# Reshaping a nanobody against an archaeal zinc ribbon protein

The surface this nanobody covered was a patchwork of short helices, a little strand and the loops between them, with aromatic side chains set among polar and charged ones. It belonged to a putative zinc ribbon domain-containing protein from Archaea, and the sequence used may be just one domain of that protein.

Target sequence: MEGNPCESCNRPMHSEKNHGGGFAGNPYCDFCTDGDGNLNSFEEIRKGMVDFAVSRDDIGTREAQEVANQHLRKMPAWRHLYEAE

Starting nanobody: QVQLQESGGGLVQAGGSLRLSCAASEHPEGIYGAGWFRQAPGKEREFVAAIALFGGSTYYADSVKGRFTISRDNAKRTQYLQMSSLKPEDTAVYYCAALSIDGSLTSPEEYAYWGQGTQVTVSS

Predicted structure:
Amino acid sequence: MEGNPCESCNRPMHSEKNHGGGFAGNPYCDFCTDGDGNLNSFEEIRKGMVDFAVSRDDIGTREAQEVANQHLRKMPAWRHLYEAE
Amino acid sequence: QVQLQESGGGLVQAGGSLRLSCAASEHPEGIYGAGWFRQAPGKEREFVAAIALFGGSTYYADSVKGRFTISRDNAKRTQYLQMSSLKPEDTAVYYCAALSIDGSLTSPEEYAYWGQGTQVTVSS
């Protein structure tokens, strides 16, 4: 299976086990969902992406927040949160 | 090559608490998840807890839910396992591990890097 992108984080989902809850119909991956396949809150996901950018890119929190927001505003799950101005 | 180092193991009374740590000196390329596994003598290595390095998800084995908490300090590149309400059956060598983007968080065969292990012994 081609890696369908997670609609929360854009991670490619190459197999059924990469999908939340292990169900290939779930548009969200196991990184972004709980054990039942339910999408985590925006706050949890954004915090995780900020923390990841700090770790991987060795950048400060303010810069990491900008990187995370630039990514998340493109995601089907989250872009509506950025349209409020 | 990535090196993972556990610490914080030891002897503790039943009902007690321990916090395990696992540190890496730098973020290894291609790593997006972190996990804890354990192995008691004569048994197969079993999943304990995992955390996605982005996306926010945590997963726990049923046997530890409500008692153990995984967390990560990304600035220090360190993951933690806070263990509470410990039972004698929690006695094992605990291993930390690092997962690639393609791997499932709960599947040990998909973890790319492993620590040396730290002994946790829970006395009754």

Every structure and binding outcome here was computed, not measured. Residues are numbered sequentially along each chain, without an antibody numbering scheme.

At the start, the binder's CDR2 lay over the target's F31, M49 and F52, while CDR3 reached R11, H14, K17 and N18. A script chose the replacements, making each mutant from the best design so far.

## Mutant 1: I101Y

With I101Y in CDR3, the predicted interaction gained strength over the starting design. The isoleucine had rested against the target's R11 and hydrogen-bonded to it through its backbone. Tyrosine kept both contacts and also reached the target's P12, while the binder's S104 gained a hydrogen bond to the target's K17 backbone. A broad ring probably covered this arginine and proline better. I101Y was carried forward.

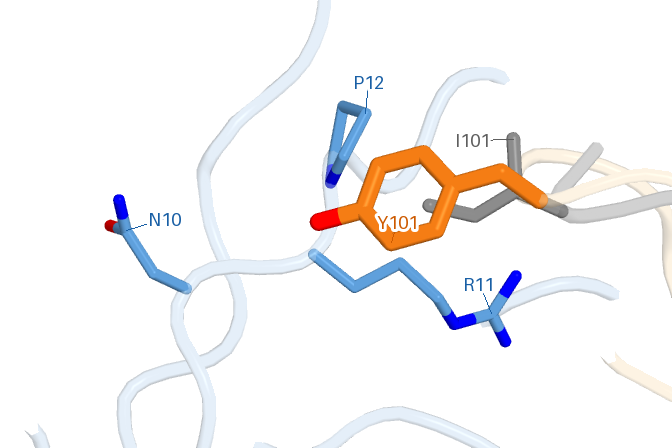
I101Y beside the target's N10, R11 and P12, with the old side chain gray, the new one orange and target residues blue. Only one of the repeated predictions is pictured each time, with dashes for its possible hydrogen bonds; only those that persist from model to model count as bonds in the text.

## Mutant 2: I31D/Y59R

When I31D/Y59R was made, predicted recognition of the target deteriorated sharply, and no reliable bound arrangement emerged. In CDR1, I31 had only grazed the target's F52 and R56. In CDR2, Y59 had lain along the target's D30, D34 and G35 and made hydrogen bonds there. Arginine might seem suited to those aspartates, but it lacks tyrosine's rigid ring. Either replacement could have been responsible.

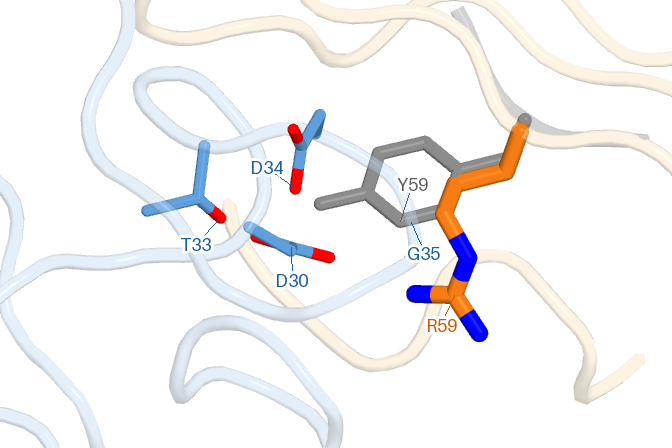
Y59R, laid onto the earlier pose, with the target's D30, T33, D34 and G35.

## Mutant 3: P108L

For P108L in CDR3, computed binding was essentially preserved. Neither proline nor leucine made lasting contact with the target, which probably explains the tolerance. The replacement was not adopted here.

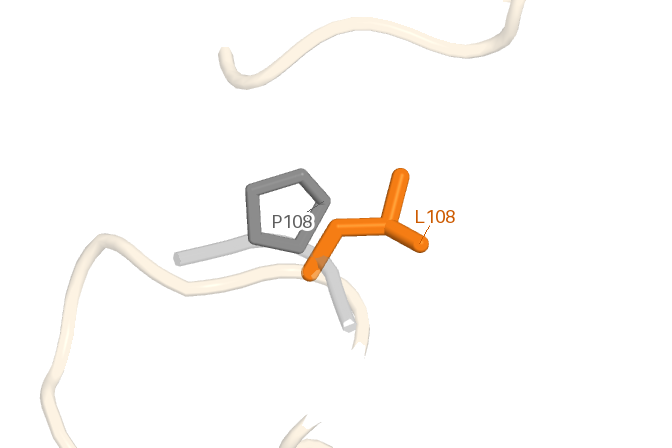
P108L, with no target residue close enough to draw.

## Mutant 4: G33L/G103Q

Given G33L/G103Q, the nanobody was predicted to bind far worse, with no dependable docked structure. G33 in CDR1 had brushed the target's F31, and G103 in CDR3 had made a backbone hydrogen bond to the target's R11. New side chains could have crowded either spot, and this pair could not separate the effects.

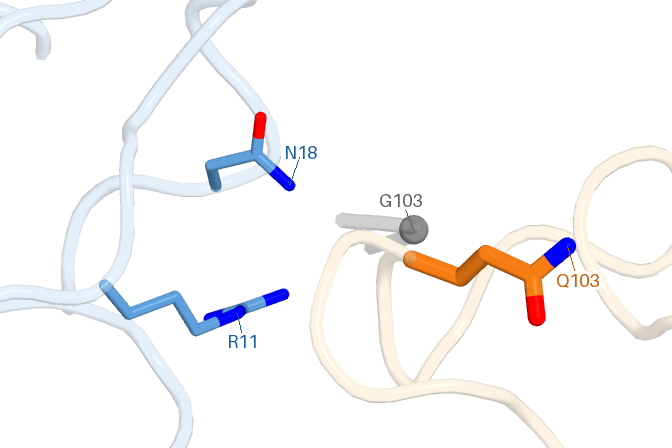
G103Q with the target's R11 and N18.

## Mutant 5: L99K

The L99K mutant lost much of the predicted strength of the best design so far. L99 in CDR3 had pressed against the target's F31, whereas the lysine version could not be placed convincingly. Burying a charge beside that hydrophobic ring was probably costly.

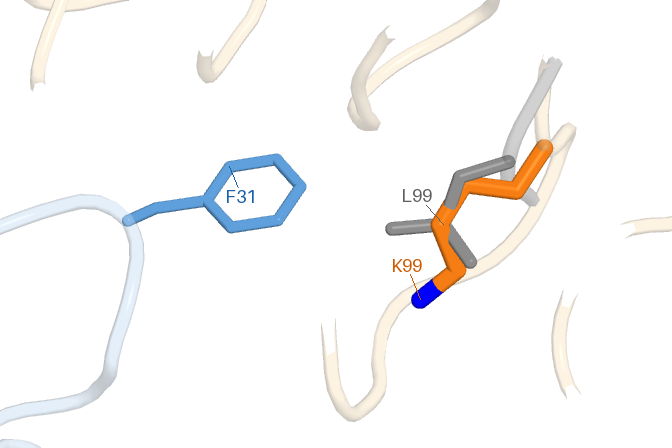
L99K, laid onto the earlier pose, with the target's F31.

## Mutant 6: G55L/S57T

With G55L/S57T in CDR2, modelled recognition fell steeply and the binding position became uncertain. G55 had hydrogen-bonded through its backbone to the target's N40. S57 had touched the target's F31 and bonded to N40 and to the F31 and T33 backbone. Both replacements added bulk to a close-fitting loop, a plausible cause, though neither was tested alone.

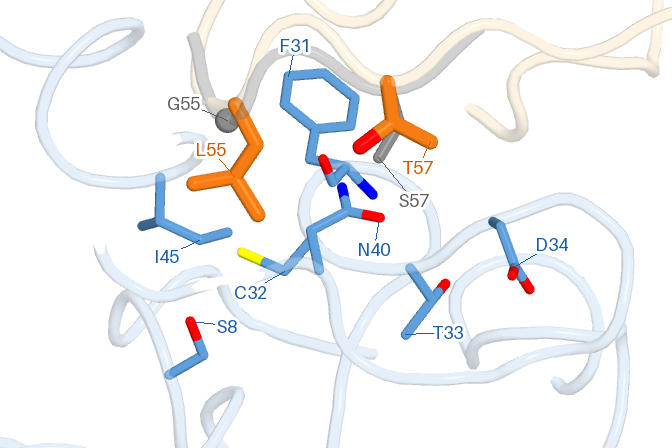
G55L/S57T, laid onto the earlier pose, with target residues including F31, T33, N40 and I45.

## Mutant 7: S57D/E109P

For S57D/E109P, predicted binding was greatly diminished, and no credible complex formed. Aspartate, larger and charged, could not donate hydrogen bonds to the target's backbone as serine can. E109 in CDR3 had no persistent target contact, but proline might have distorted its loop, so the cause remained open.

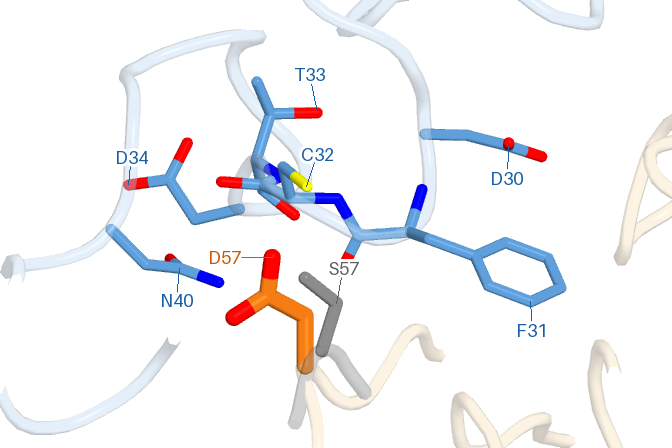
S57D, laid onto the earlier pose, with the target's D30 through D34 and N40.

## Mutant 8: G103D

Given G103D, the binder was expected to bind far worse. The glycine's backbone had bonded to the target's R11, but the aspartate version found no trustworthy placement despite the opposite charge nearby. Space or backbone flexibility seemed to matter more than a possible salt bridge.

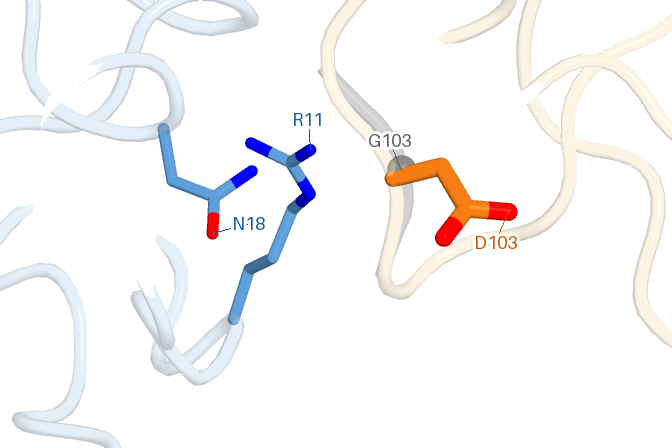
G103D with the target's R11 and N18.

## Mutant 9: L105M

L105M in CDR3 lost predicted strength against the best design so far. Methionine still touched the target's D30 and F31 but gave up leucine's backbone hydrogen bond to D30. The binder's D102 and S104 also lost contacts, with the target's H14 and the K17 backbone respectively. Gains elsewhere, including a salt bridge from the binder's E110 to K17, did not compensate. Leucine's compact, branched shape may have seated the loop better.

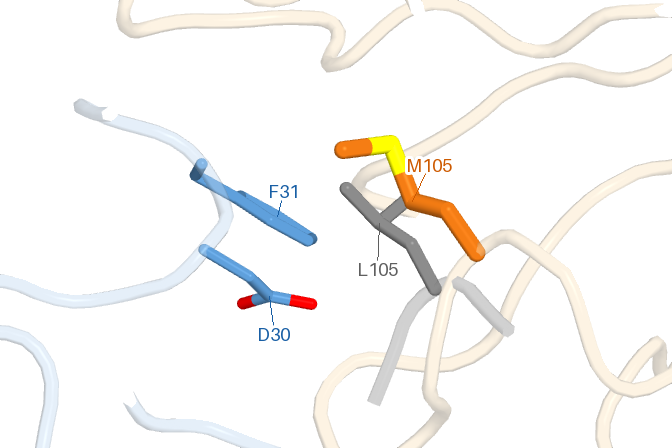
L105M with the target's D30 and F31.

## Mutant 10: Y101V

Once Y101V was made, predicted recognition deteriorated badly, leaving no well-defined binding mode. Valine is shorter than both the tyrosine and the original isoleucine, so it probably covered too little of the target's R11 and P12.

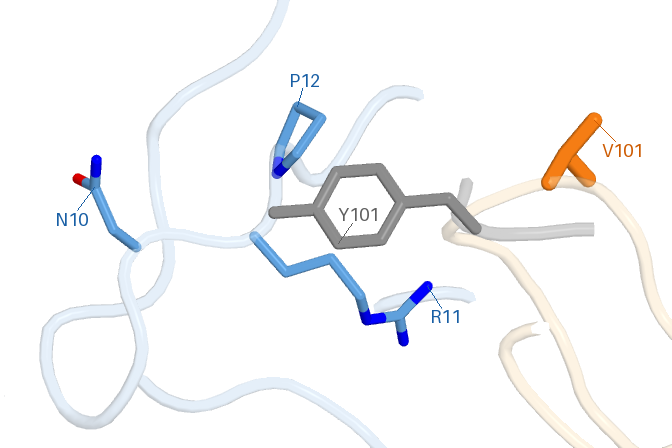
Y101V, laid onto the earlier pose, with the target's N10, R11 and P12.

## Mutant 11: S57G

For S57G, computed binding was greatly enhanced. The serine's side-chain contacts disappeared, but the glycine made a backbone-to-backbone hydrogen bond with the target's F31. Its neighbours joined in: the binder's G56 bonded to the F31 backbone and to N40, and its T58 to the target's G35 backbone. That apparently outweighed the binder's Y59 losing bonds to the D30 and T33 backbone, and its D102 leaving H14.

Removing the side chain probably let CDR2 settle directly against the target's main chain, which would also fit the poor showing of the pairs containing threonine or aspartate here. S57G joined I101Y in the best design so far.

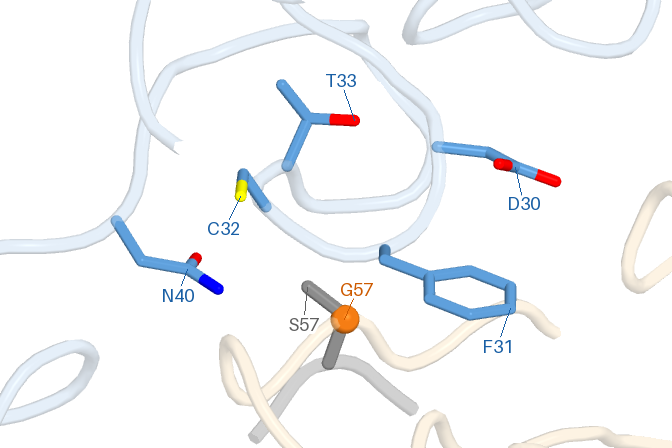
S57G with the target's D30 through T33 and N40.

## Mutant 12: G103Q

Given G103Q alone, the nanobody was predicted to bind worse. The backbone bond to the target's R11 survived, and the binder's S107 even gained a bond to the target's K17, so the contacts did not explain the drop. Together with G103D, it suggested that the loop preferred glycine's small size or flexibility.

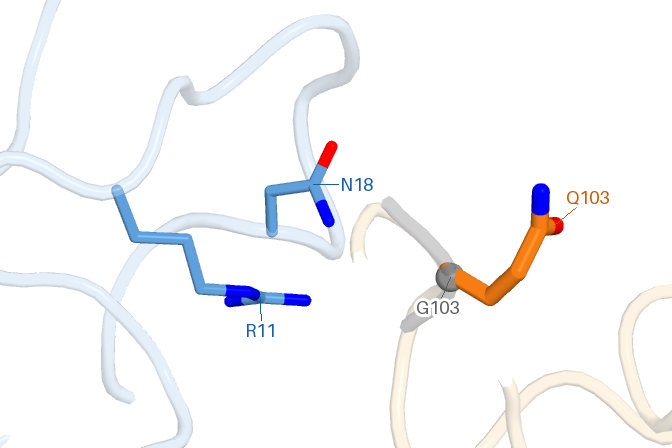
G103Q with the target's R11 and N18.

## Mutant 13: L105F

The L105F mutant lost a great deal of predicted strength. Phenylalanine kept leucine's contacts with the target's D30 and F31, and the binder's D102 regained the target's H14. Over in CDR2, however, G56 and T58 lost their backbone bonds to the target's F31 and G35, and Y59 came away from D34. The larger ring may have shifted the whole binder. As with methionine, being hydrophobic did not seem enough.

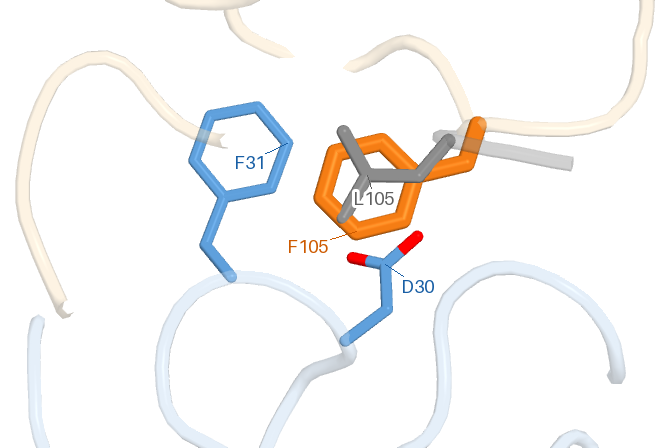
L105F with the target's D30 and F31.

## Mutant 14: G56K/P108L

With G56K/P108L, predicted recognition improved. K56 retained glycine's backbone bonds to the target's F31 and N40 and added contact with G48 on a target helix. The binder's T58 gained a backbone bond to the target's T33, and its H27 met the target's S55. L108 still made no lasting contact. Since P108L had been neutral in an earlier background, the lysine was the likelier contributor, though it was never tested alone. Both replacements were kept.

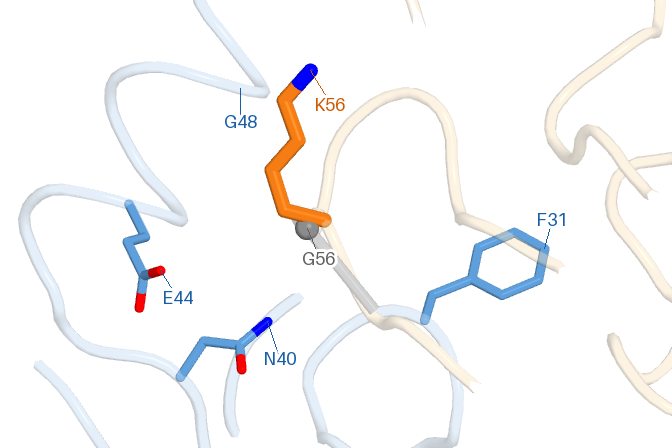
G56K with the target's F31, N40, E44 and G48.

## Mutant 15: E110D

For E110D in CDR3, modelled binding was about the same. The replacement shortened an acidic side chain, and neither version consistently touched the target. Glutamate stayed.

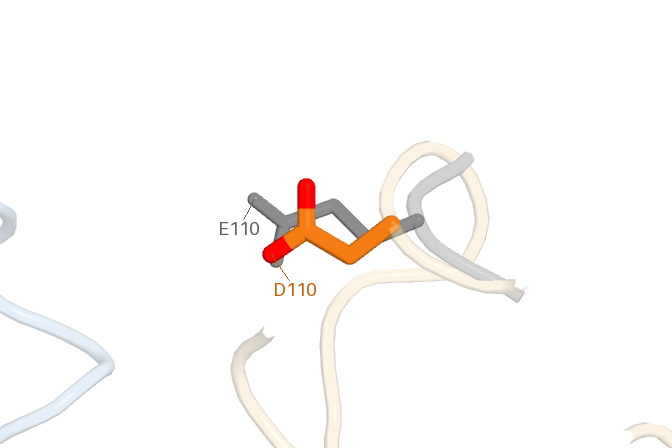
E110D, with no target residue close enough to draw.

## Mutant 16: S104I

Given S104I in CDR3, the binder was expected to bind far worse. Serine had touched the target's K17 and hydrogen-bonded to both the backbone and side chain of N18. Isoleucine touched both residues without those bonds, and the binder's D102 lost its backbone bond to N18 too. A new contact between the binder's K56 and the target's E44 did not make up for this. The site appeared to need a small polar group.

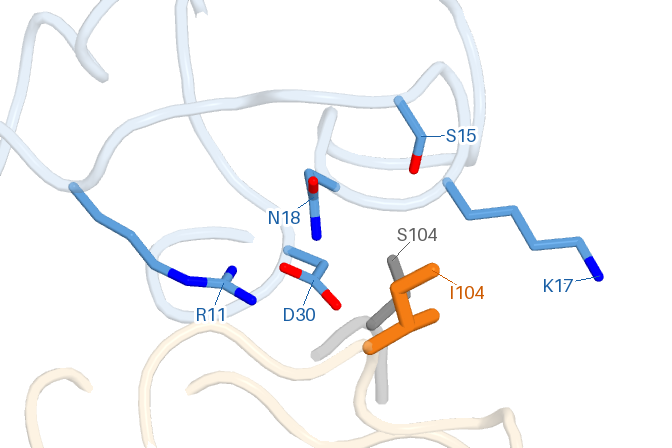
S104I with target residues including K17 and N18.

## What this target wants

The best design overall was mutant 14, carrying G56K/S57G/Y101Y's parent change I101Y along with P108L. Its interface was modelled with confidence, and its predicted binding was far better than at the start.

Final nanobody: QVQLQESGGGLVQAGGSLRLSCAASEHPEGIYGAGWFRQAPGKEREFVAAIALFGKGTYYADSVKGRFTISRDNAKRTQYLQMSSLKPEDTAVYYCAALSYDGSLTSLEEYAYWGQGTQVTVSS

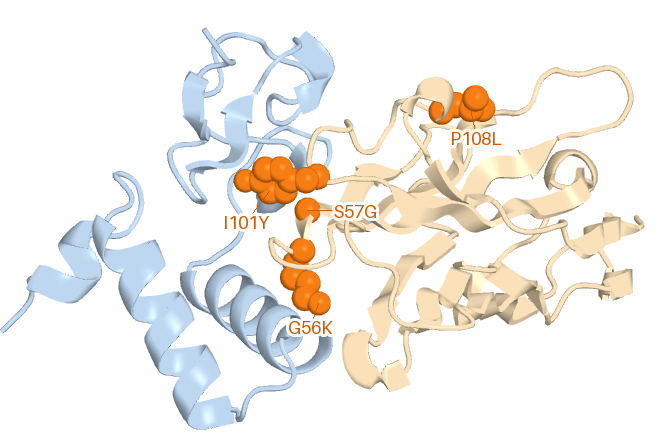
The final complex, with the target pale blue, the binder pale orange and side chains that differ from the start as orange spheres.

The predictions favored a hydrophobic collar around the target's F31, formed by the binder's Y32, A52, F54, L99 and L105, with Y32, L53 and F54 also meeting the target's F52. Of these, only 99 and 105 were varied, and leucine fared best at both.

In CDR2, they favored glycine at 57, with the backbone from 55 to 58 bonding to the target's F31, T33, G35 and N40. Lysine at 56 fitted that arrangement, while G55 and Y59 were only ever replaced in pairs that fared poorly. In CDR3, they favored tyrosine at 101 over the target's R11 and P12, glycine at 103, and serine at 104 for the target's N18.

They argued against a charge at 99, a short side chain at 101, any tested side chain at 103, a hydrophobic one at 104, and a longer or bulkier one at 105. Positions 108 and 110 tolerated the replacements tried but offered no predicted gain on their own.